User: The target is a bacteriocin immunity protein from Enterococcus: MDKESKQLVHALYNSLGSNHEENYVELKEVLMKVYKKLDKPINDDLVMSRLVNYIYFKNLTQKLKFTEEQNQIITKMNEIAKTAGVNNAYKGYLGSVSQFD

The starting binder is a nanobody: EVQLVESGGRLVRTGGSLRLSCAASGRTSGIYIVGWFRQAPGKEREVVAAIRWSDGSTWHADFVKGRFTISRDNAKNTVYLQMNSLKPEDTAVYYCAAQVSRDGRFPKYIYWGQGTQVTVSS

This is the structural model for those sequences.
């Protein structure tokens, strides 16, 4: 059984379906990159924090909108992200795809 | 509900500096990200800078990097945009916006201020 972080990323990815709109295609790329990172022995909480910040930022800019089911998935992702203890540990580039390379 | 009030916009000369303030009031405990946006006449609104409420992490658009700095005063629920080396291209109405979560759920409420005019003359 995959760890919870990977399960949530996979669920969100699948929920986007074959949406071809540019911002959703970008999100699917980000989710795939994060999924691959979570296969490695890394700090999942940090990676999830960056992912949730990206998602929240794109939502603030109105470029991404989500269904209630997707909101529930993202809420659970944020619960993992909050445990990262990353206050002041990293000044991320909100909205940047390359932070996930 | 969260209310946002911008202030500090005015006419300044090219090369000048200006600090904008965004005062948040109401149910501010749910604020997740606060952003500064701008809209020039005939252009789409664009994000300038953002700050994550919980840890103070910041982001700045490439077109303002090195010149603008977003910050917050933890004690006053106020977010600032320090603008240095201003150019005529920076002329716009500047808005702050707060992304707010209720019940710890994905934030689905975005609250906007009324905007403050910044004009940079040659």
């Amino acid at each position: 059984m995959d760890k919870e972080s990977k399960q949530l990323v996979h669920a969100l990815y699948n929920s986007l379906g074959s949406n071809h709109e540019e911002n959703y295609v970008e999100l699917k790329e980000v989710l795939m990159k994060v999924y691959k990172k979570l296969d490695k022995p890394i700090n999942d909480d940090l990676v999830m924090s960056r992912l949730v910040n990206y998602i929240y930022f794109k939502n603030l800019t109105q470029k991404l909108k989500f269904t209630e089911e997707q909101n529930q998935i993202i809420t659970k992702m944020n619960e993992i992200a909050k445990t990262a203890g990353v206050n002041n540990a990293y000044k991320g580039y909100l909205g940047s795809v390359s932070q996930f390379d | 509900e969260v209310q946002l009030v911008e202030s500090g916009g005015r006419l300044v000369r090219t090369g000048g500096s200006l600090r904008l303030s965004c005062a948040a009031s109401g149910r501010t405990s749910g604020i997740y990200i606060v952003g500064w946006f701008r809209q020039a006449p005939g252009k789409e609104r664009e994000v300038v800078a953002a700050i994550r409420w919980s840890d103070g992490s910041t982001w700045h658009a490439d077109f303002v990097k090195g010149r603008f700095t977003i910050s917050r005063d933890n004690a006053k629920n106020t977010v600032y945009l320090q603008m240095n080396s201003l150019k005529p291209e920076d002329t716009a109405v500047y808005y702050c916006a707060a992304q707010v979560s209720r019940d710890g759920r994905f934030p689905k409420y975005i609250y906007w201020g009324q905007g403050t005019q910044v004009t940079v003359s040659s």

Where does it sit?

Expert: On a mostly helical surface around target Tyr56, Phe57, Asn59 and Leu60, using its three binding loops (CDR1 to CDR3) and some framework. All structures and binding outcomes here come from computation, not measurement. Numbering is sequential along each chain, and mutations are always in the binder.

User: What do p.Tyr32Lys and p.Gly35Arg do together in CDR1?

Expert: Predicted binding is reduced. Binder Tyr32 originally hydrogen-bonds to target Asn53 and rests against Tyr56, while binder Gly35 grazes target Leu60. The variant has no reliable placement, and neither mutation can be blamed alone.

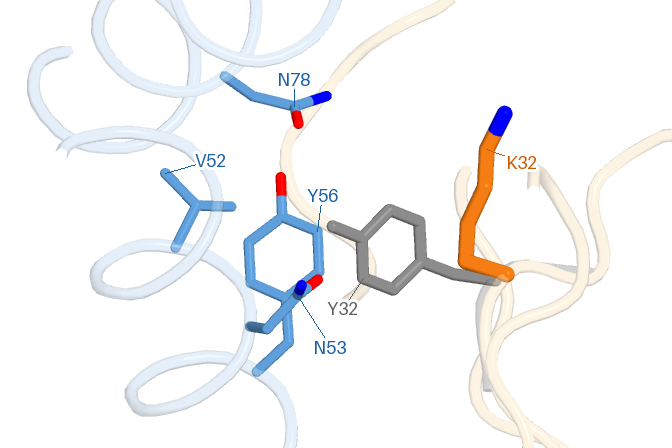
p.Tyr32Lys overlaid on the earlier pose, old side chain gray and new orange, with target Val52, Asn53, Tyr56 and Asn78 in blue. In every panel, a dashed line is a polar contact in that particular model; the discussion ignores those that don't recur across predictions.

User: And p.Gln99Trp in CDR3?

Expert: The modelled interaction gets weaker. The glutamine hydrogen-bonds to target Asn59 and the Tyr56 backbone. Tryptophan yields no trustworthy pose; its bulky ring probably cannot reproduce that polar fit.

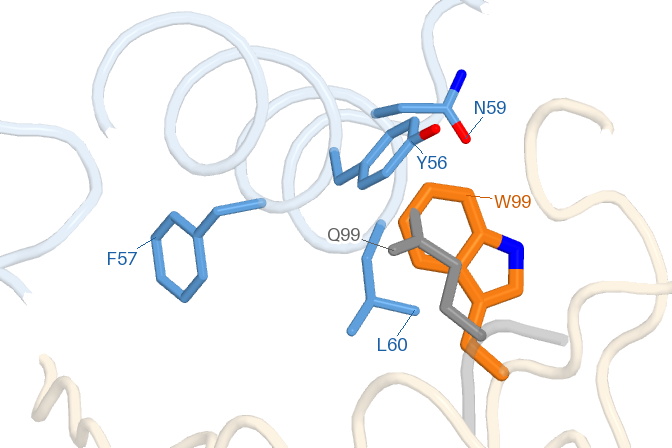
p.Gln99Trp with target Tyr56, Phe57, Asn59 and Leu60.

User: What about p.Thr58Lys in CDR2?

Expert: Predicted binding is essentially unchanged. Either residue only brushes target Gly92, suggesting a peripheral position. The start remains the working design.

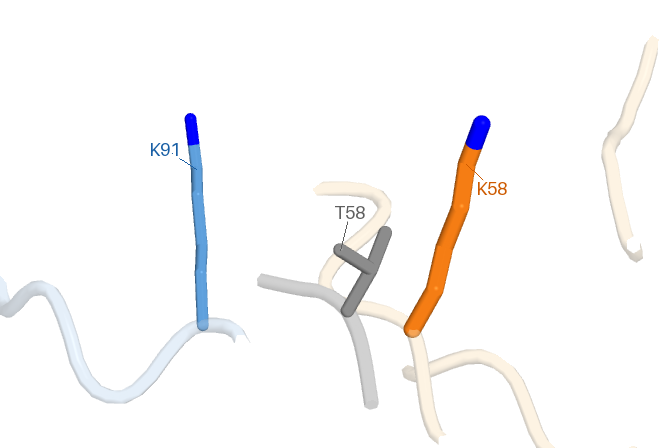
p.Thr58Lys with target Lys91.

User: How does p.Ile33Val in CDR1 fare?

Expert: Predicted affinity is lower. The isoleucine lies against target Tyr56, Phe57 and Leu60. Valine, one carbon smaller, may fill this hydrophobic patch less well, though its contacts are uncertain.

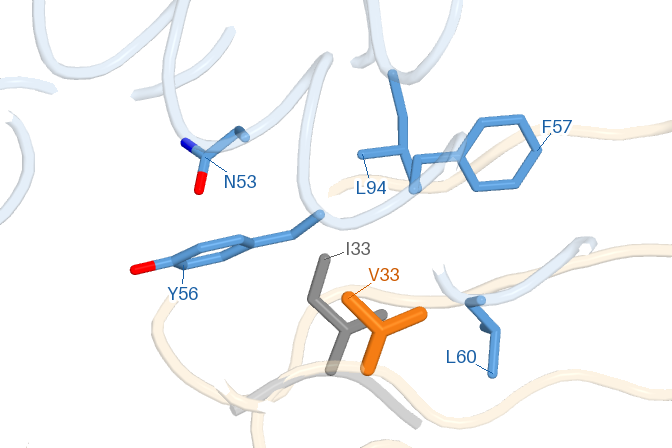
p.Ile33Val with target Tyr56, Phe57 and Leu60.

User: And p.Pro107Leu in CDR3?

Expert: Predicted affinity is about the same, so proline stays. Proline touches only target Tyr56; leucine also reaches Asn59, Phe66 and Ile74, and its backbone hydrogen-bonds to Asn71. The pose shifts: binder Tyr32 gains a hydrogen bond to target Asn78, binder Gln99 loses its bond to the target backbone, and binder Phe106 trades target Asn71 for Thr75. These gains and losses may cancel.

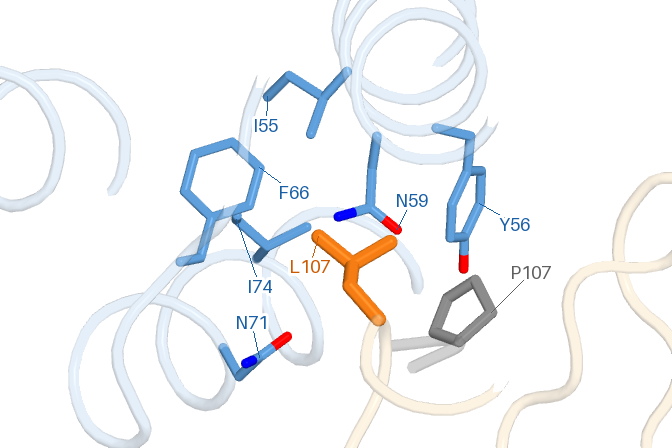
p.Pro107Leu with target Tyr56, Asn59, Phe66, Asn71 and Ile74.

User: What if CDR3 takes p.Ala97Leu with p.Pro107Ala?

Expert: The pair is computed to be unfavorable. Beforehand, binder Ala97 skims target Leu60 and binder Pro107 meets target Tyr56; afterwards, the arrangement is unclear. Crowding at the first position or lost packing at the second could be responsible.

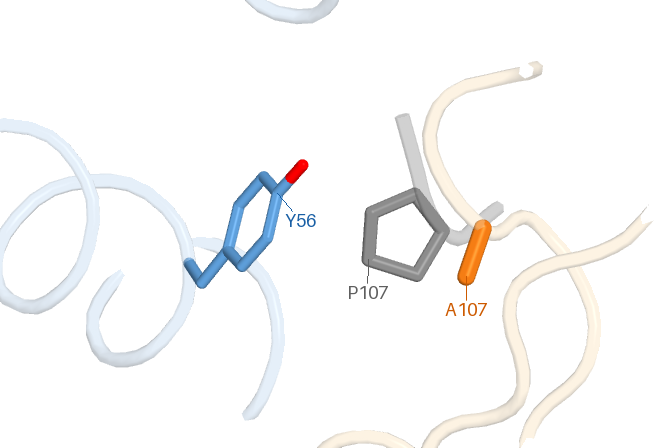
p.Pro107Ala with target Tyr56.

User: What does p.Ala50Ser do in CDR2?

Expert: It lowers predicted affinity. Alanine's methyl group sits against target Phe57. The serine design cannot be placed confidently, but a hydroxyl plausibly suits that nonpolar contact poorly.

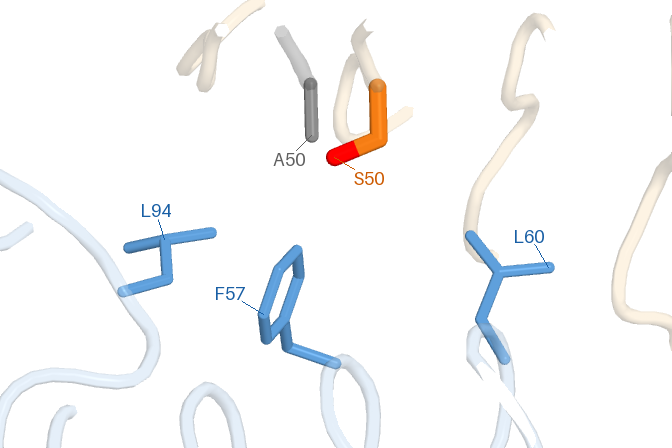
p.Ala50Ser with target Phe57, Leu60 and Leu94.

User: And p.Tyr32Arg combined with p.Phe106Ser?

Expert: Predicted binding is reduced. The design gives up both the CDR1 tyrosine and a CDR3 ring nestled among target Tyr56, Asn59, Phe66, Asn71 and Ile74. No dependable pose emerges, and this pair alone cannot separate the two effects.

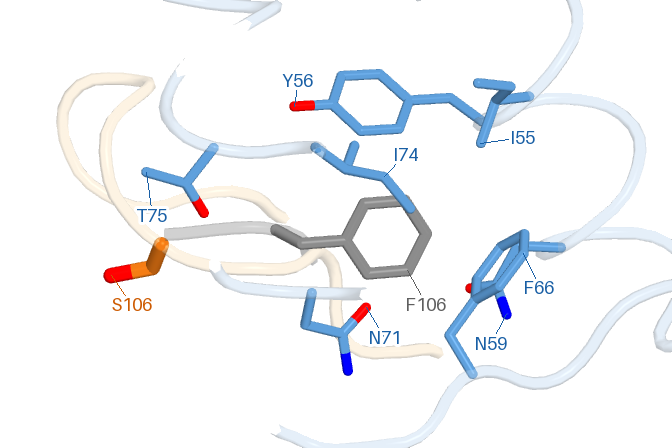
p.Phe106Ser with target Tyr56, Asn59, Phe66, Asn71 and Ile74.

User: How about p.Phe106Val alone?

Expert: The modelled interaction holds about level. Valine keeps target Tyr56, Asn71 and Ile74 while losing Asn59 and Phe66, so a smaller hydrophobic group seems sufficient. The working design is still the start.

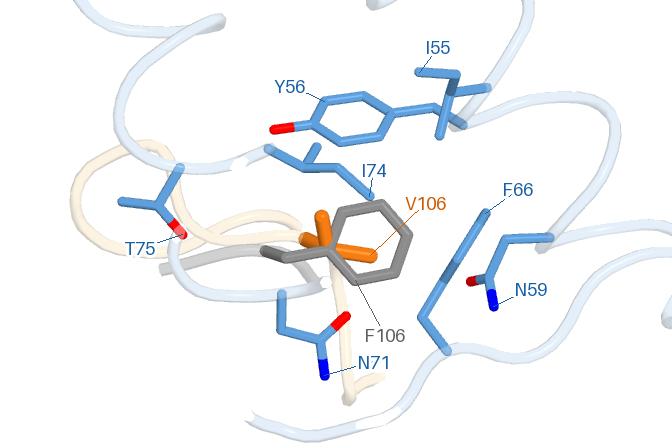
p.Phe106Val with target Tyr56, Phe66, Asn71 and Ile74.

User: What happens with p.Gln99Asn?

Expert: The modelled interaction gets stronger, and this becomes the working design. Asparagine keeps the hydrogen bond to the target's Tyr56 backbone and the contact with Leu60, but loses the Asn59 bond and Tyr56 packing. The shorter amide may fit more comfortably; the contacts alone do not explain the gain.

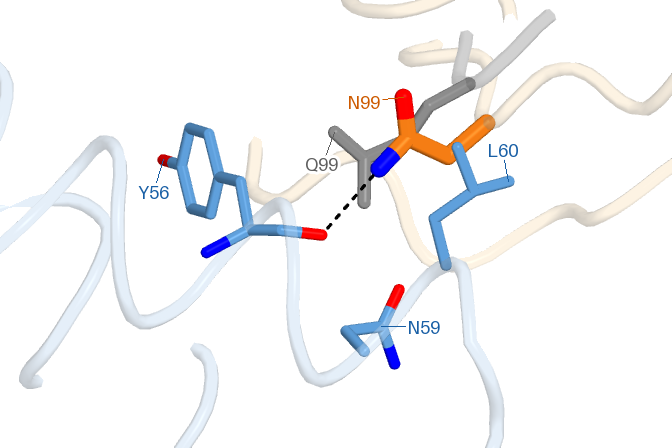
p.Gln99Asn with target Tyr56, Asn59 and Leu60.

User: Then p.Arg52Asn in CDR2 with p.Arg102Glu in CDR3?

Expert: Predicted affinity is higher, and both join the working design. Binder Arg52 hydrogen-bonds to target Asn53, whereas its replacement only grazes Asn53 and Leu94. Neither residue at binder position 102 makes a lasting contact. Elsewhere, binder Asn99 picks up packing against target Tyr56 and a hydrogen bond to Asn59, and binder Tyr32 adds packing against target Asn53. Closer seating or reduced positive charge might help, but neither mutation can take individual credit.

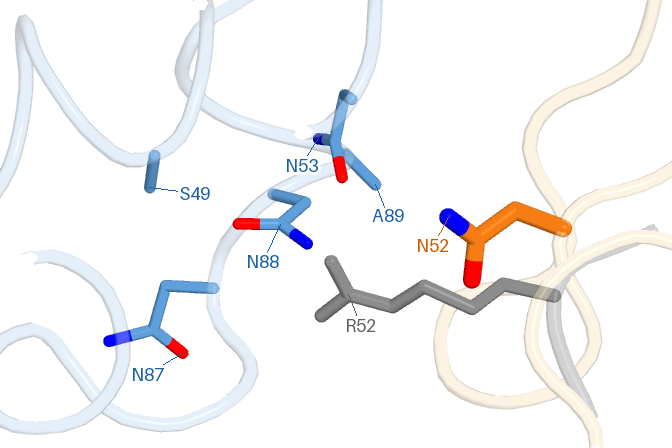
p.Arg52Asn with target Ser49, Asn53 and Asn88.

User: What about p.Asn52Tyr plus p.Asn99Ile?

Expert: Predicted binding is greatly reduced, and no credible pose remains. Isoleucine's side chain cannot make asparagine's hydrogen bonds to target Tyr56 and Asn59, while tyrosine adds bulk near target Asn53 and Leu94. Either could contribute.

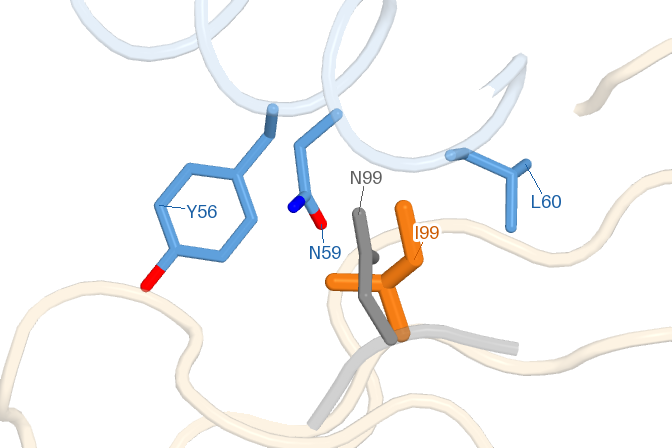
p.Asn99Ile overlaid on the earlier pose, with target Tyr56, Asn59 and Leu60.

User: And p.Ala50Ile with p.Gly104His?

Expert: The modelled interaction gets much weaker. Isoleucine extends alanine's contact with target Phe57 to Leu60 and Leu94, while binder framework residue Phe37 loses target Thr61. In CDR3, glycine lightly touches target Thr75, Asn78 and Lys82, and histidine brushes Thr75 and Glu79. Extra bulk may wedge the surfaces apart, or the loop may need glycine's flexibility.

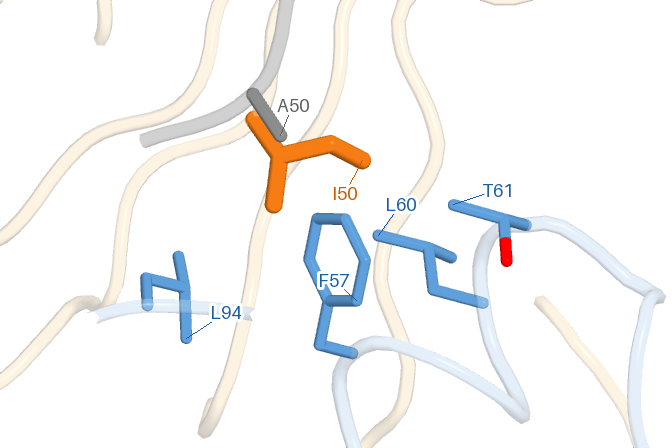
p.Ala50Ile with target Phe57, Leu60, Thr61 and Leu94.

User: How does p.Asn99Asp compare?

Expert: Predicted affinity is far lower. Aspartate still touches target Leu60 but loses the hydrogen bonds to Asn59 and the Tyr56 backbone. Binder Ser101 also loses its bond to target Tyr56, and new CDR2 bonds to target Asn53 and Gly92 do not compensate. Aspartate has asparagine's shape, so the likely problem is replacing a hydrogen-bond donor with a negative charge.

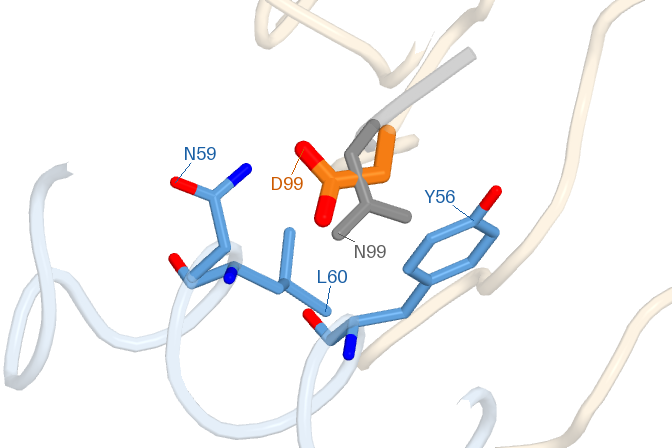
p.Asn99Asp with target Tyr56, Asn59 and Leu60.

User: And p.Ala97Tyr?

Expert: It is computed to be strongly unfavorable. Alanine only just reaches target Leu60, and the tyrosine design has no convincing placement. Light contact apparently does not mean there is room for a ring.

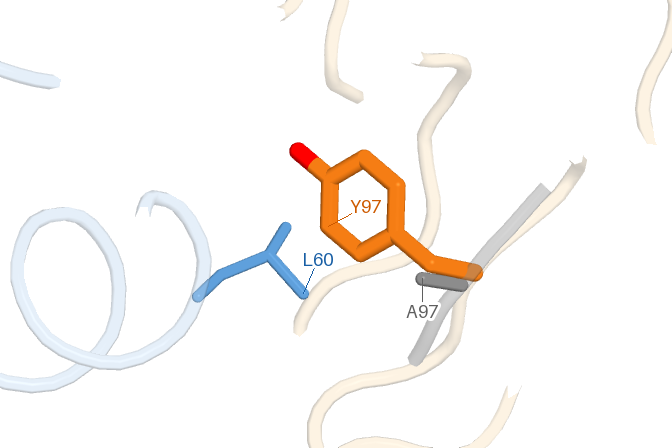
p.Ala97Tyr overlaid on the earlier pose, with target Leu60.

User: What does p.Trp59Met do in CDR2?

Expert: Predicted binding is roughly unchanged, so tryptophan stays. Both side chains cover target Phe57 and Leu94, suggesting that a sizeable hydrophobic group is enough. Binder Asp55 gains a hydrogen bond to target Asn53, while binder Asn99 and Ser101 lose packing against target Tyr56.

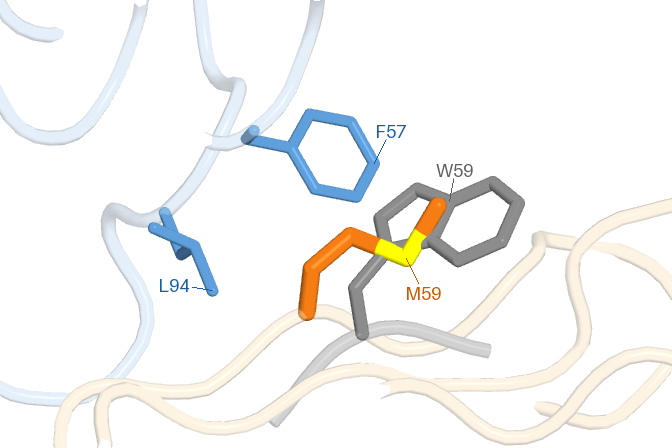
p.Trp59Met with target Phe57 and Leu94.

User: What about p.Phe106Ser by itself?

Expert: The modelled interaction gets weaker. Serine adds hydrogen bonds to target Thr75 and the Asn71 backbone, but gives up the ring's packing against target Ile55, Tyr56, Phe66, Ile74 and their neighbors. Binder Asn99 also loses its bond to target Asn59. Polar contacts seem a poor substitute for filling this hydrophobic pocket.

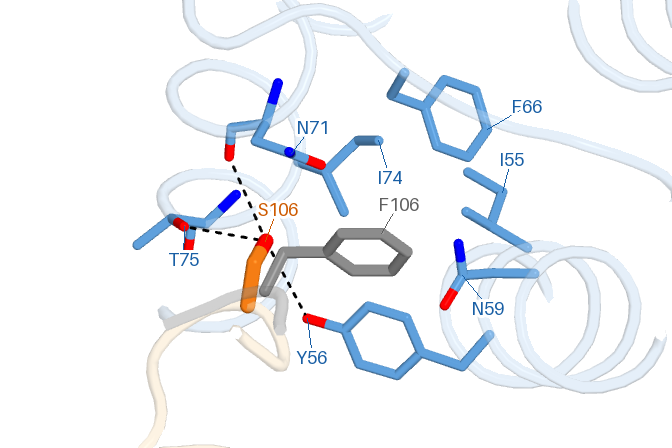
p.Phe106Ser with target Ile55, Tyr56, Phe66, Asn71, Ile74 and Thr75.

User: And p.Tyr32Arg by itself?

Expert: Predicted binding is improved, and the mutation is kept. Tyrosine lies against target Val52, Asn53 and Tyr56 and hydrogen-bonds to Asn53. Arginine keeps Tyr56 and bonds to target Asn78 instead, although binder Ile33 loses target Phe57 and binder Phe37 loses target Thr61. Its long stem and polar tip may allow it to pack while reaching a new partner. The earlier loss alongside p.Phe106Ser may therefore reflect the serine, though the background differs.

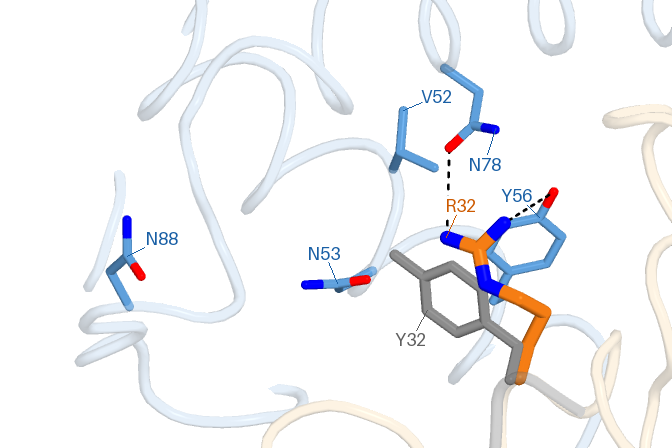
p.Tyr32Arg with target Val52, Asn53, Tyr56 and Asn78.

User: Which design is best overall?

Expert: The one carrying p.Tyr32Arg, p.Arg52Asn, p.Gln99Asn and p.Arg102Glu: EVQLVESGGRLVRTGGSLRLSCAASGRTSGIRIVGWFRQAPGKEREVVAAINWSDGSTWHADFVKGRFTISRDNAKNTVYLQMNSLKPEDTAVYYCAANVSEDGRFPKYIYWGQGTQVTVSS

Its predicted affinity is far higher than the start's, and its interface is modelled with confidence. In it, binder Asn52 hydrogen-bonds to target Asn53, and binder Arg105 and Lys108 form salt bridges with target Glu68.

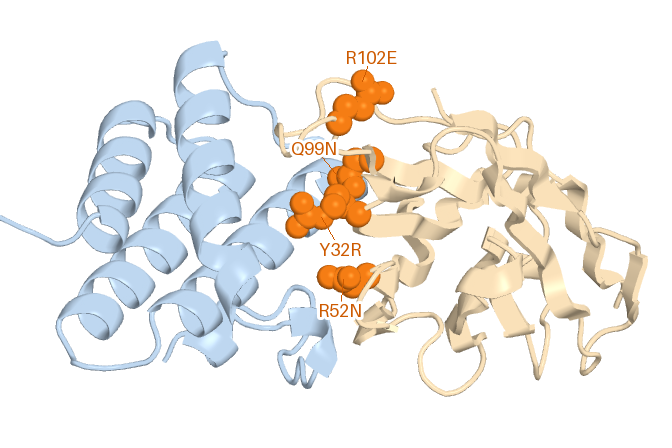
The final complex, target pale blue and binder pale orange, with side chains that differ from the start as orange spheres.

User: So what does this target want from a binder?

Expert: The predictions favor hydrophobic cover over target Tyr56, Phe57 and Leu60. On the binder, that means isoleucine at 33, a small alanine at 50, and nonpolar side chains at 59, 106 and 107, where methionine, valine and leucine respectively are tolerated. They also favor well-placed polar groups: a short neutral amide at binder 99 for target Asn59 and the Tyr56 backbone, and arginine at binder 32 for target Asn78. Binder Asn52 and Glu102 are supported only as a pair.

They disfavor a large ring or negative charge at binder 99, bulk at 97, valine at 33, and serine at 50 or 106. Enlarging binder positions 35, 50 or 104 also looks risky, though that evidence comes only from paired mutations.